The target is EthD (ethyl tert-butyl ether degradation protein) from Helotiales.

Target sequence: MASQEIVVTLLYPATEKFDMNYYLTSHMATVEKQFTPTGLTKWQVVKAAPDTGYSTVCHLWFKSKEAADECFASAGNIMADIPNYTDVKPVTIGGQVVGGN

Starting nanobody, numbered sequentially along its chain: QVQLQESGGGTVQPGGSLKLSCSAAPEYMKYLELVGWFRQAPGQEREFVAGILSVDGRTYYADSVKGRFTISRDNAMNAVYLQMNSVKAEDTAVYYCAATFILLRSVAEESYSYWGQGTQVTVSS

Predicted starting complex, target first:
Amino acid sequence: MASQEIVVTLLYPATEKFDMNYYLTSHMATVEKQFTPTGLTKWQVVKAAPDTGYSTVCHLWFKSKEAADECFASAGNIMADIPNYTDVKPVTIGGQVVGGN
Amino acid sequence: QVQLQESGGGTVQPGGSLKLSCSAAPEYMKYLELVGWFRQAPGQEREFVAGILSVDGRTYYADSVKGRFTISRDNAMNAVYLQMNSVKAEDTAVYYCAATFILLRSVAEESYSYWGQGTQVTVSS
């Protein structure tokens, strides 16, 4: 069974409390520093279009499910930081990349 | 590290009730997207019992426990519960809490990345 790249997408439900500057400059900096050695290969943050039900979407690419599991298993500090930039819990969706360009 | 801890196991008479609890440190438990219960009787494969999604509280049950068991989540207590009612001898097993932050496949065993040590439930007359 070959390892395959996966994407983990975090969807933040619409809220008036989302500090995008803190998120990009502090939270994601910590994520990148902590997860890159273990297999995070790319991250991308999207400001969601109005009336979609979400305010912010974050995509994380990992080299494999095992890498992502390892990253999240020791990510208590990252999860504890969420209240510093928002008052909602993100919805997490993962999937294997099965096509693309 | 994520460490799931089960409690509440023990001996119960047929037709009785028992409540299992699964907990972890708040920084992990709050963000687990799927938490479920599995069970394994001696000489048998581990089987799914019930699962609960964080996003909307949607629940899933194996046919063998539907109507008798209820899974619930208490965010204030950072715990997930399995209420076992109308228990049968066939419910005797070690019950495992399992969870994941990443939902790849709904309720499939391989979606659960972290597992507890298990708690014994014995239904005896």

Every structure and effect described here is predicted, and none comes from measurement.

## Round 1: Tyr28 and Val55

What happens to binding if the binder takes Tyr28→Thr in CDR1 and Val55→Glu in CDR2?

Prediction: It weakens. Tyr28 lies against target Gly76 and Met79 and hydrogen-bonds to the backbone of Ala73 and Gly76. Threonine, probably too short, keeps none of this. Glu55 sits closer against target Val91 than valine does, but the pair is dropped.

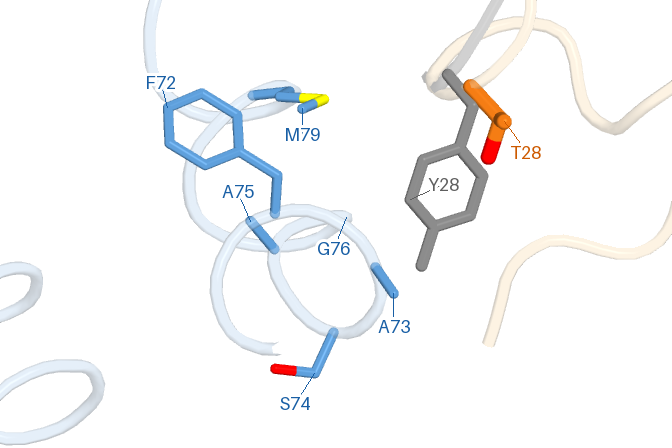
Tyr28→Thr beside target Ala73, Gly76 and Met79, with the old side chain gray, the new one orange and target residues blue. Only one of the repeated predictions is pictured each time, with dashes for its possible hydrogen bonds; the text follows the consensus of the predictions, so the two can differ.

## Round 2: Tyr31 and Leu103

Should we expect Tyr31→Arg in CDR1 and Leu103→Pro in CDR3 to change binding?

Prediction: Yes, for the worse. Tyr31 nestles among target Met79, Ile82, Lys89 and Pro90, a largely nonpolar patch suited to a ring. The binder now docks differently: Arg31 bonds to the target's Ala73 backbone, and Pro103 meets Phe72 and Thr92. The starting design remains the baseline.

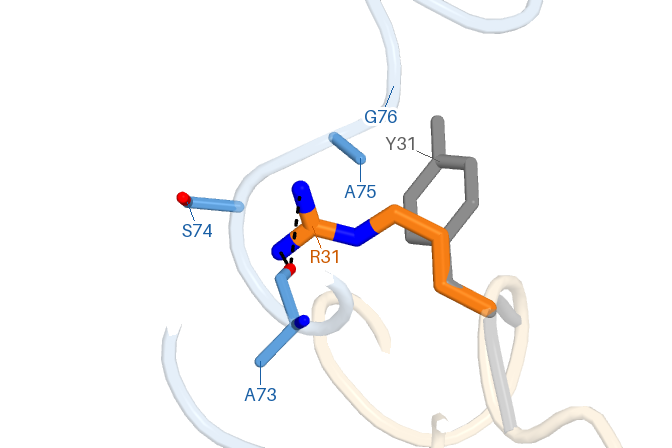
Tyr31→Arg near target Ala73 to Gly76, with the old binder overlaid on the new pose.

## Round 3: Glu110 and Ser113

Would the binder bind better or worse after Glu110→Ser and Ser113→Pro, both in CDR3?

Prediction: Far better. Glu110 only grazes target Lys65, and Ser110 makes no lasting contact. Pro113 trades serine's hydrogen bonds with target Lys65 and Asp69 for a seat against Ala73. These contacts hardly explain so large a gain, though proline may stiffen the loop. Both swaps enter the baseline.

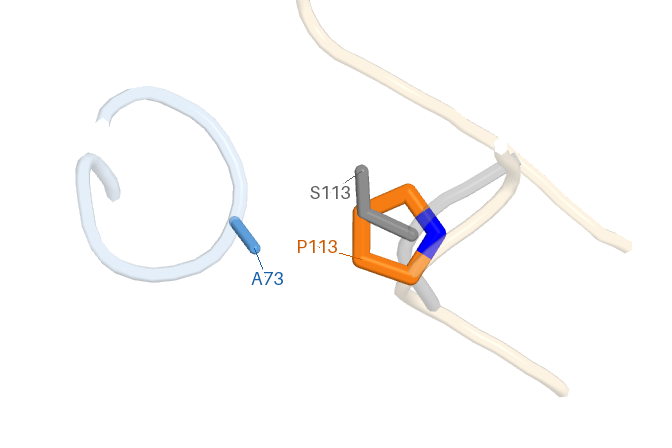
Ser113→Pro beside target Ala73, with the old binder overlaid on the new pose.

## Round 4: Tyr28 and Tyr114

If the baseline acquires Tyr28→Leu and, at the end of CDR3, Tyr114→Ile, which way does binding move?

Prediction: Downward, most likely. Leu28 keeps tyrosine's contacts with target Gly76 and Ala80 and adds Met79. Tyr114, however, rests on target Ala73 and hydrogen-bonds to the backbone of Phe72 and Ala73, while isoleucine loses touch. That loss may be the costly one. Neither swap stays.

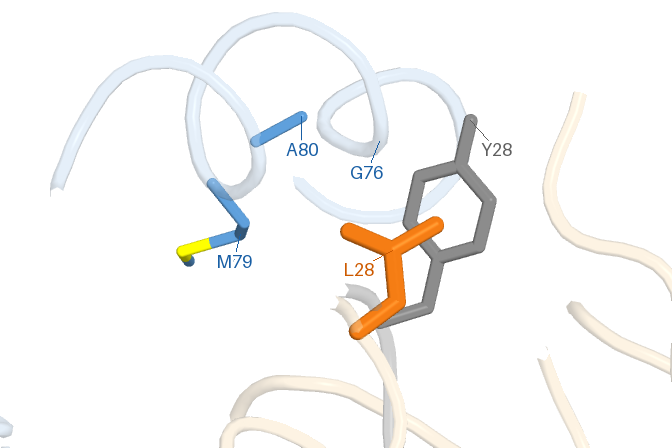
Tyr28→Leu against target Gly76, Met79 and Ala80.

## Round 5: Tyr114

What does Tyr114→Asp alone do to binding?

Prediction: It weakens it, so tyrosine stays. Aspartate holds neither the packing against target Ala73 nor the backbone hydrogen bonds. This helix seems to favor a long ring with a hydroxyl donor at its tip over a short acid.

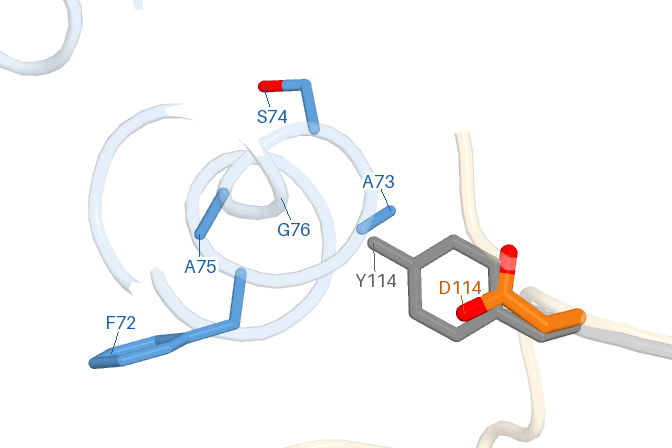
Tyr114→Asp beside target Phe72 to Gly76.

## Round 6: Tyr28 and Tyr114

Will Tyr28→Phe with Tyr114→Lys leave binding intact, or change it?

Prediction: Change it, for the worse. The pose shifts, and Phe28 spreads over target Ala73, Ala75, Gly76 and Met79. Lys114 just brushes Ala73, without tyrosine's hydrogen bonds, and binder Phe101 leaves target Ala75 and Gly76. The baseline stands.

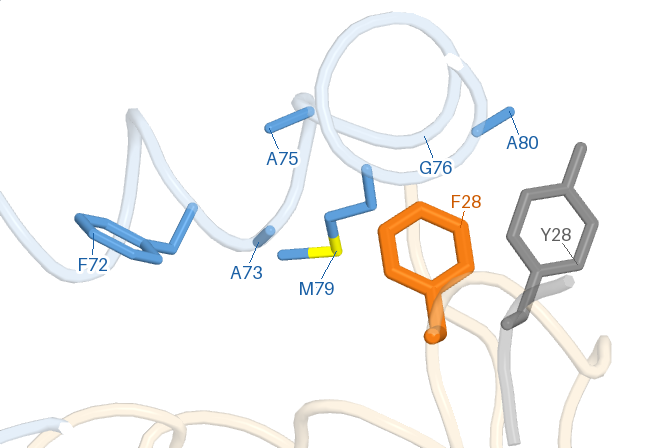
Tyr28→Phe among target Ala73, Ala75, Gly76 and Met79.

## Round 7: Phe101 and Leu103

Is binding better or worse after Phe101→Leu and Leu103→Ile in CDR3?

Prediction: Worse, apparently. Phe101 covers target Ala75, Gly76 and Met79; in a shifted pose, leucine meets Phe72 and Met79 instead. Ile103 gains a backbone hydrogen bond with target Thr92, but binder Arg105 loses its salt bridges to target Glu66 and Asp69. Either the smaller side chain or the shift could be responsible. Both swaps are dropped.

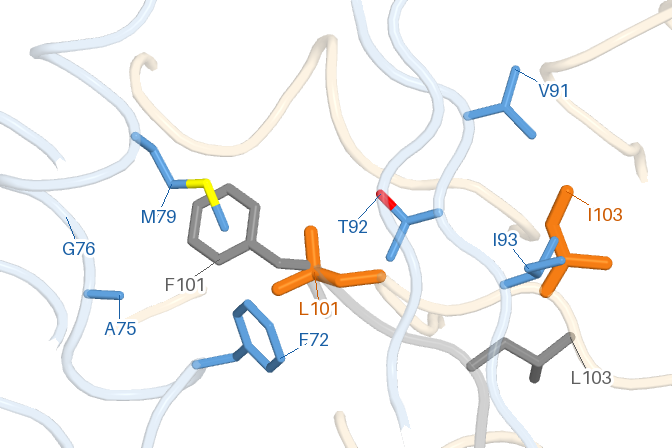
Phe101→Leu and Leu103→Ile near target Phe72, Met79 and Thr92.

## Round 8: Tyr31 and Phe101

Suppose the baseline acquires Tyr31→Ile and Phe101→Thr. Where does binding go?

Prediction: Sharply downward, and neither is kept. Both original rings touch target Met79, from within neighboring nonpolar patches. Replacing them with smaller, branched side chains plausibly removes much of the buried surface. The variant has no reliable modelled pose, so its contacts are unknown.

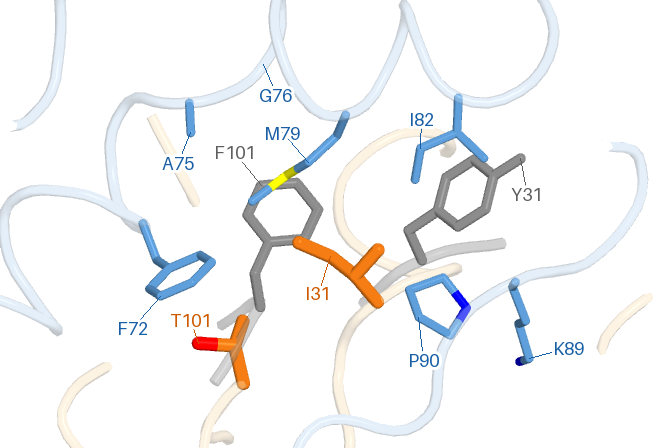
Tyr31→Ile and Phe101→Thr with target Phe72, Met79, Ile82 and Pro90.

## Round 9: Tyr28 and Tyr114

What happens to binding with Tyr28→Trp and Tyr114→Glu?

Prediction: It gets much weaker. Trp28 touches the same target residues as tyrosine, Gly76 and Ala80. Glu114 loses the backbone hydrogen bonds and only skims target Ala73. Its charge may also sit poorly near the target's acidic Asp69, though the swaps cannot be separated. The baseline is unchanged.

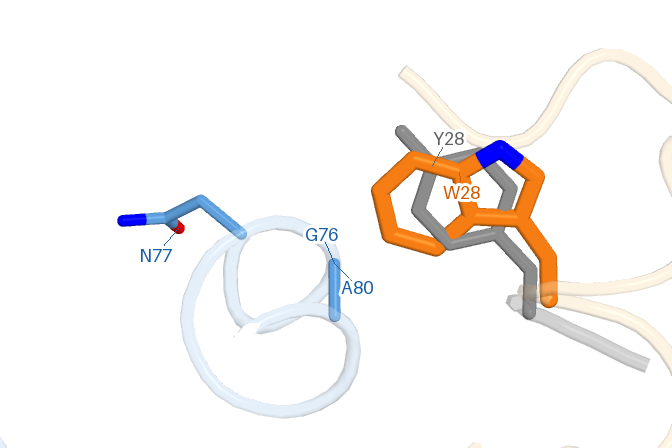
Tyr28→Trp beside target Gly76, Asn77 and Ala80.

## Round 10: Lys30 and Glu33

Should we expect Lys30→Arg and Glu33→Gln, both in CDR1, to alter binding?

Prediction: Yes, for the better. Lys30 hardly reaches target Lys89, whereas arginine lies against it and hydrogen-bonds to the Asp87 backbone. Glu33 has no stable partner, but Gln33 bonds to the target's Thr92 backbone. Glutamine can donate hydrogen bonds as well as accept them, which may suit this strand. Both join the baseline.

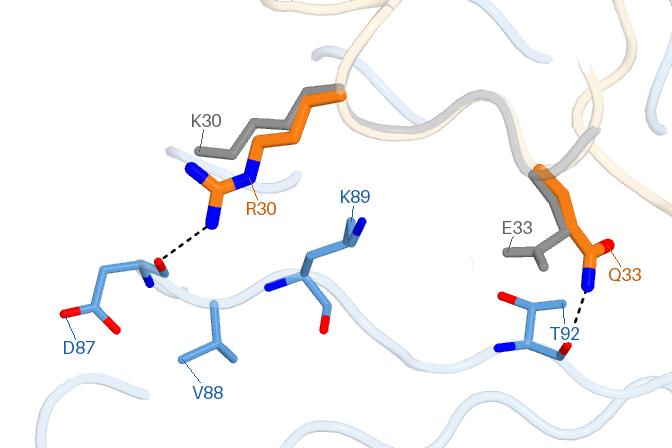
Lys30→Arg and Glu33→Gln near target Asp87, Lys89 and Thr92.

## Round 11: Gln33 and Pro113

Would the binder hold the target more or less tightly after Gln33→Asp and Pro113→Ser?

Prediction: Far less tightly. Asp33, shorter and charged, loses the bond to target Thr92. Ser113 leaves target Ala73 and recovers its hydrogen bonds with Lys65 and Asp69, so those bonds are evidently not enough to rescue this pair. Glutamine and proline stay.

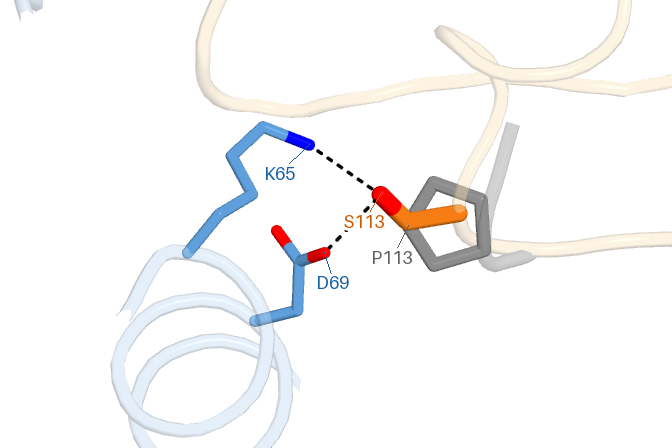
Pro113→Ser beside target Lys65 and Asp69, with the old binder overlaid on the new pose.

## Round 12: Ser111 and Tyr114

If CDR3 acquires Ser111→Glu and Tyr114→Arg, which way does binding move?

Prediction: Probably downward. Ser111 sits against target Asp69, while glutamate, a like charge, leaves it and merely grazes Lys65. Arg114 still touches target Ala73 but lacks tyrosine's backbone hydrogen bonds. Either loss could matter, and both swaps are discarded.

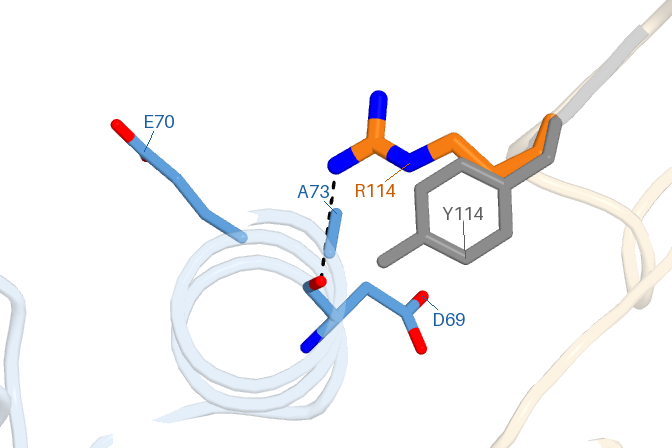
Tyr114→Arg near target Asp69, Glu70 and Ala73, with the old binder overlaid on the new pose.

## Round 13: Glu27 and Phe101

What becomes of binding with Glu27→Trp in CDR1 and Phe101→Gln?

Prediction: It weakens greatly. Phe101 spans target Phe72, Ala75, Gly76 and Met79, and polar glutamine retains only Phe72. Trp27 gives up glutamate's contact with target Ala80 for Ala75, Gly76 and Met79, yet a ring arriving from this position does not appear to compensate. The baseline holds.

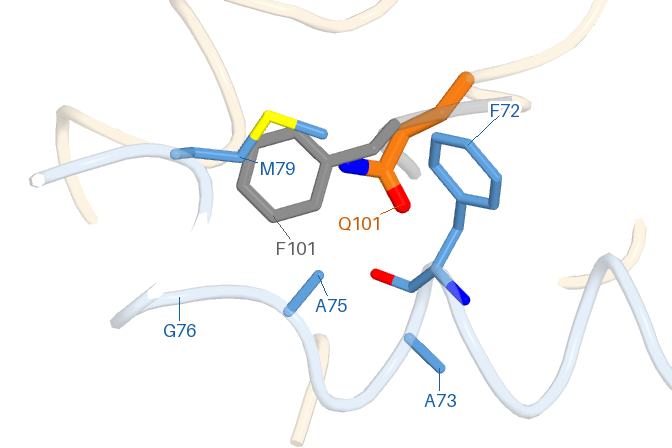
Phe101→Gln beside target Phe72, Ala75, Gly76 and Met79.

## Round 14: Tyr114

Does Tyr114→Lys by itself leave binding intact, or change it?

Prediction: It changes it, for the worse. Lysine still leans on target Ala73 but makes no hydrogen bond to the helix backbone. Since a lone acid also lowers predicted binding, neither charge seems to replace the ring and hydroxyl. Tyrosine stays.

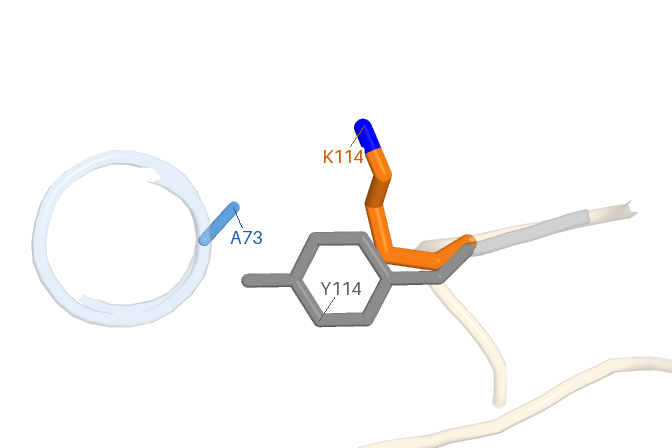
Tyr114→Lys beside target Ala73, with the old binder overlaid on the new pose.

## Round 15: Phe101

Would the binder do better or worse with Phe101→Gly?

Prediction: Far worse. With no side chain, the position abandons target Phe72, Ala75, Gly76 and Met79 and has only a faint contact with Thr92. This lone swap suggests that filling the nonpolar patch is central, though glycine may also loosen the loop. It is not kept.

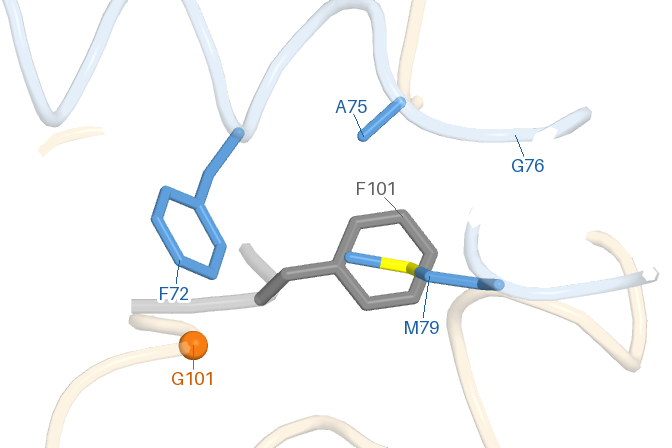
Phe101→Gly beside target Phe72, Ala75, Gly76 and Met79.

## Round 16: Phe101

Suppose the baseline takes Phe101→Val instead. Which way does binding go?

Prediction: Down, most likely, though less steeply than with glycine. Valine preserves contact with target Phe72 and Met79 but misses Ala75 and Gly76. A small hydrophobic side chain seems to do part of the ring's job. Phenylalanine stays.

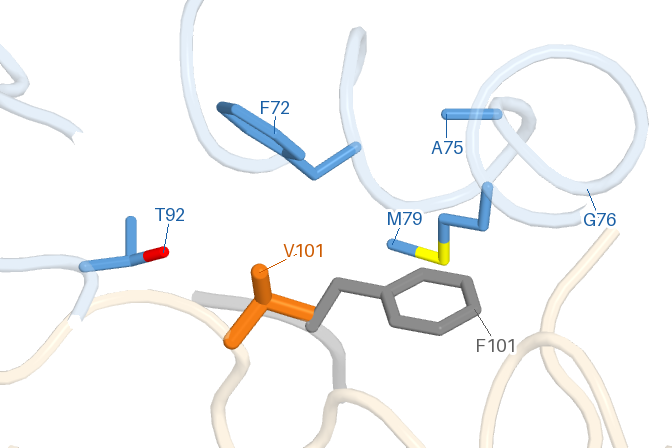
Phe101→Val among target Phe72, Ala75, Gly76 and Met79.

## Round 17: Ile102

What happens to binding if CDR3 takes Ile102→Thr?

Prediction: It gets weaker. Isoleucine bridges target Val8, on a strand, and Phe72, on the helix. Threonine branches similarly but is shorter and polar, and reaches only Phe72. The spot appears to want a fully hydrophobic side chain, and the baseline keeps isoleucine.

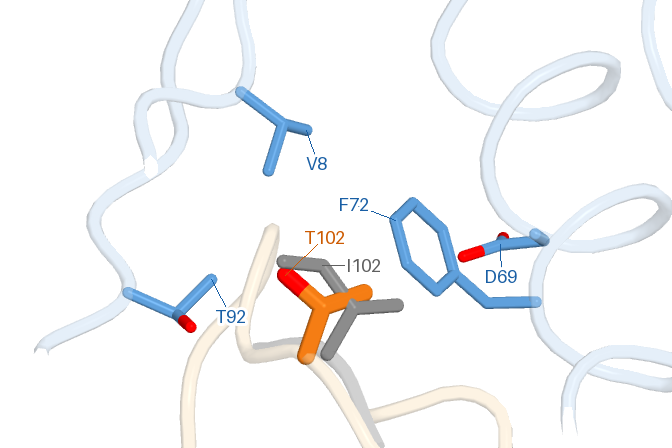
Ile102→Thr near target Val8 and Phe72.

## Round 18: Leu104

Should we expect Leu104→Ser in CDR3 to change binding?

Prediction: Yes, for the better. Leucine lies against target Ile6 and Gly94, while serine has no persistent partner. Elsewhere, binder Tyr28 gains contact with target Ala75. The contacts do not really account for the improvement. Ser104 enters the baseline.

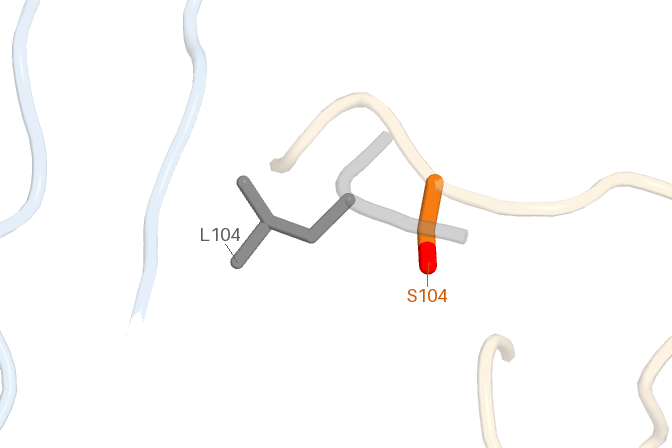
Leu104→Ser, with the old binder overlaid on the new pose and no target residue near enough to show.

## Round 19: Tyr31 and Leu103

Is binding better or worse after Tyr31→Ala and Leu103→Asp?

Prediction: Worse, apparently. Ala31 keeps target Met79 but loses Ile82, Lys89 and Pro90. Asp103 preserves the backbone hydrogen bond with target Thr92 but not leucine's packing against Ile93, and binder Ile102 slips off target Val8 and Phe72. Lost nonpolar contact is the likely cost. Neither swap stays.

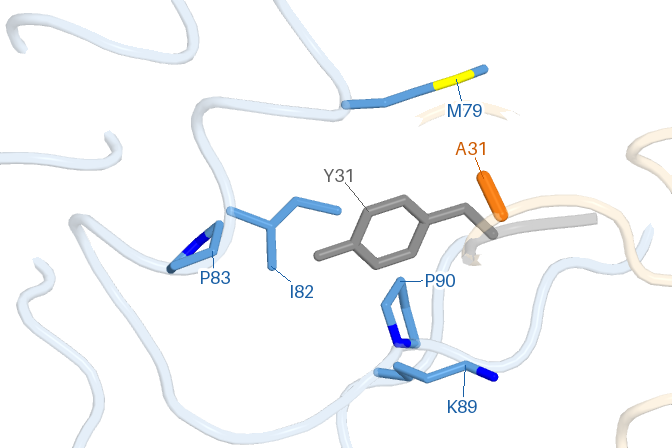
Tyr31→Ala beside target Met79, Ile82, Lys89 and Pro90.

## What this target wants

The best design is the baseline from round 18, carrying Lys30→Arg, Glu33→Gln, Leu104→Ser, Glu110→Ser and Ser113→Pro. It is predicted to bind far better than the starting nanobody, with a confidently modelled interface.

Final sequence: QVQLQESGGGTVQPGGSLKLSCSAAPEYMRYLQLVGWFRQAPGQEREFVAGILSVDGRTYYADSVKGRFTISRDNAMNAVYLQMNSVKAEDTAVYYCAATFILSRSVAESSYPYWGQGTQVTVSS

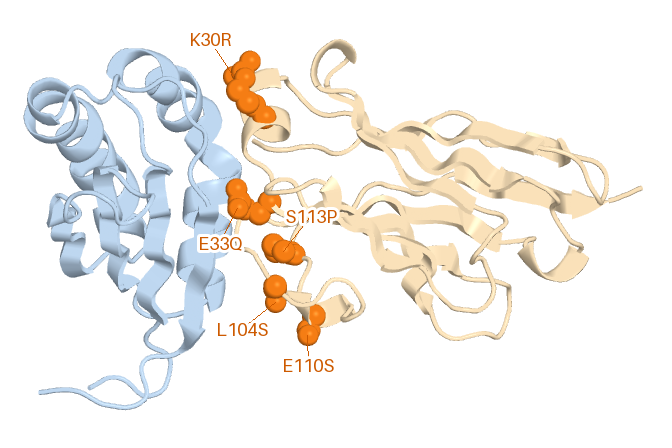
The final complex, with the target pale blue, the binder pale orange and side chains that differ from the start as orange spheres.

The predictions favor a hydrophobic core on the binder, with Phe101 against target Phe72 and Met79, and Ile102 reaching Val8. They also favor tyrosine at binder position 114, where it combines packing on target Ala73 with a backbone hydrogen bond. Lone swaps support all these choices.

Binder Tyr28, on the target's Ala73 to Met79 stretch, and Tyr31, among Met79, Ile82, Lys89 and Pro90, also look worth keeping, though they are only ever changed alongside another residue. The same caution applies to Leu103, which pairs with the target's Thr92 backbone and lies against Ile93.

Around this core, the predictions favor Gln33 bonding to the target backbone at Pro90 and Thr92, Pro113 beside the helix, and a small polar Ser104. Gln33 arrives with Arg30, and Pro113 with Ser110, so credit belongs to each pair. Avoid smaller or polar side chains at 101 and 102, charges at 114, and the assumption that more contacts always mean stronger predicted binding.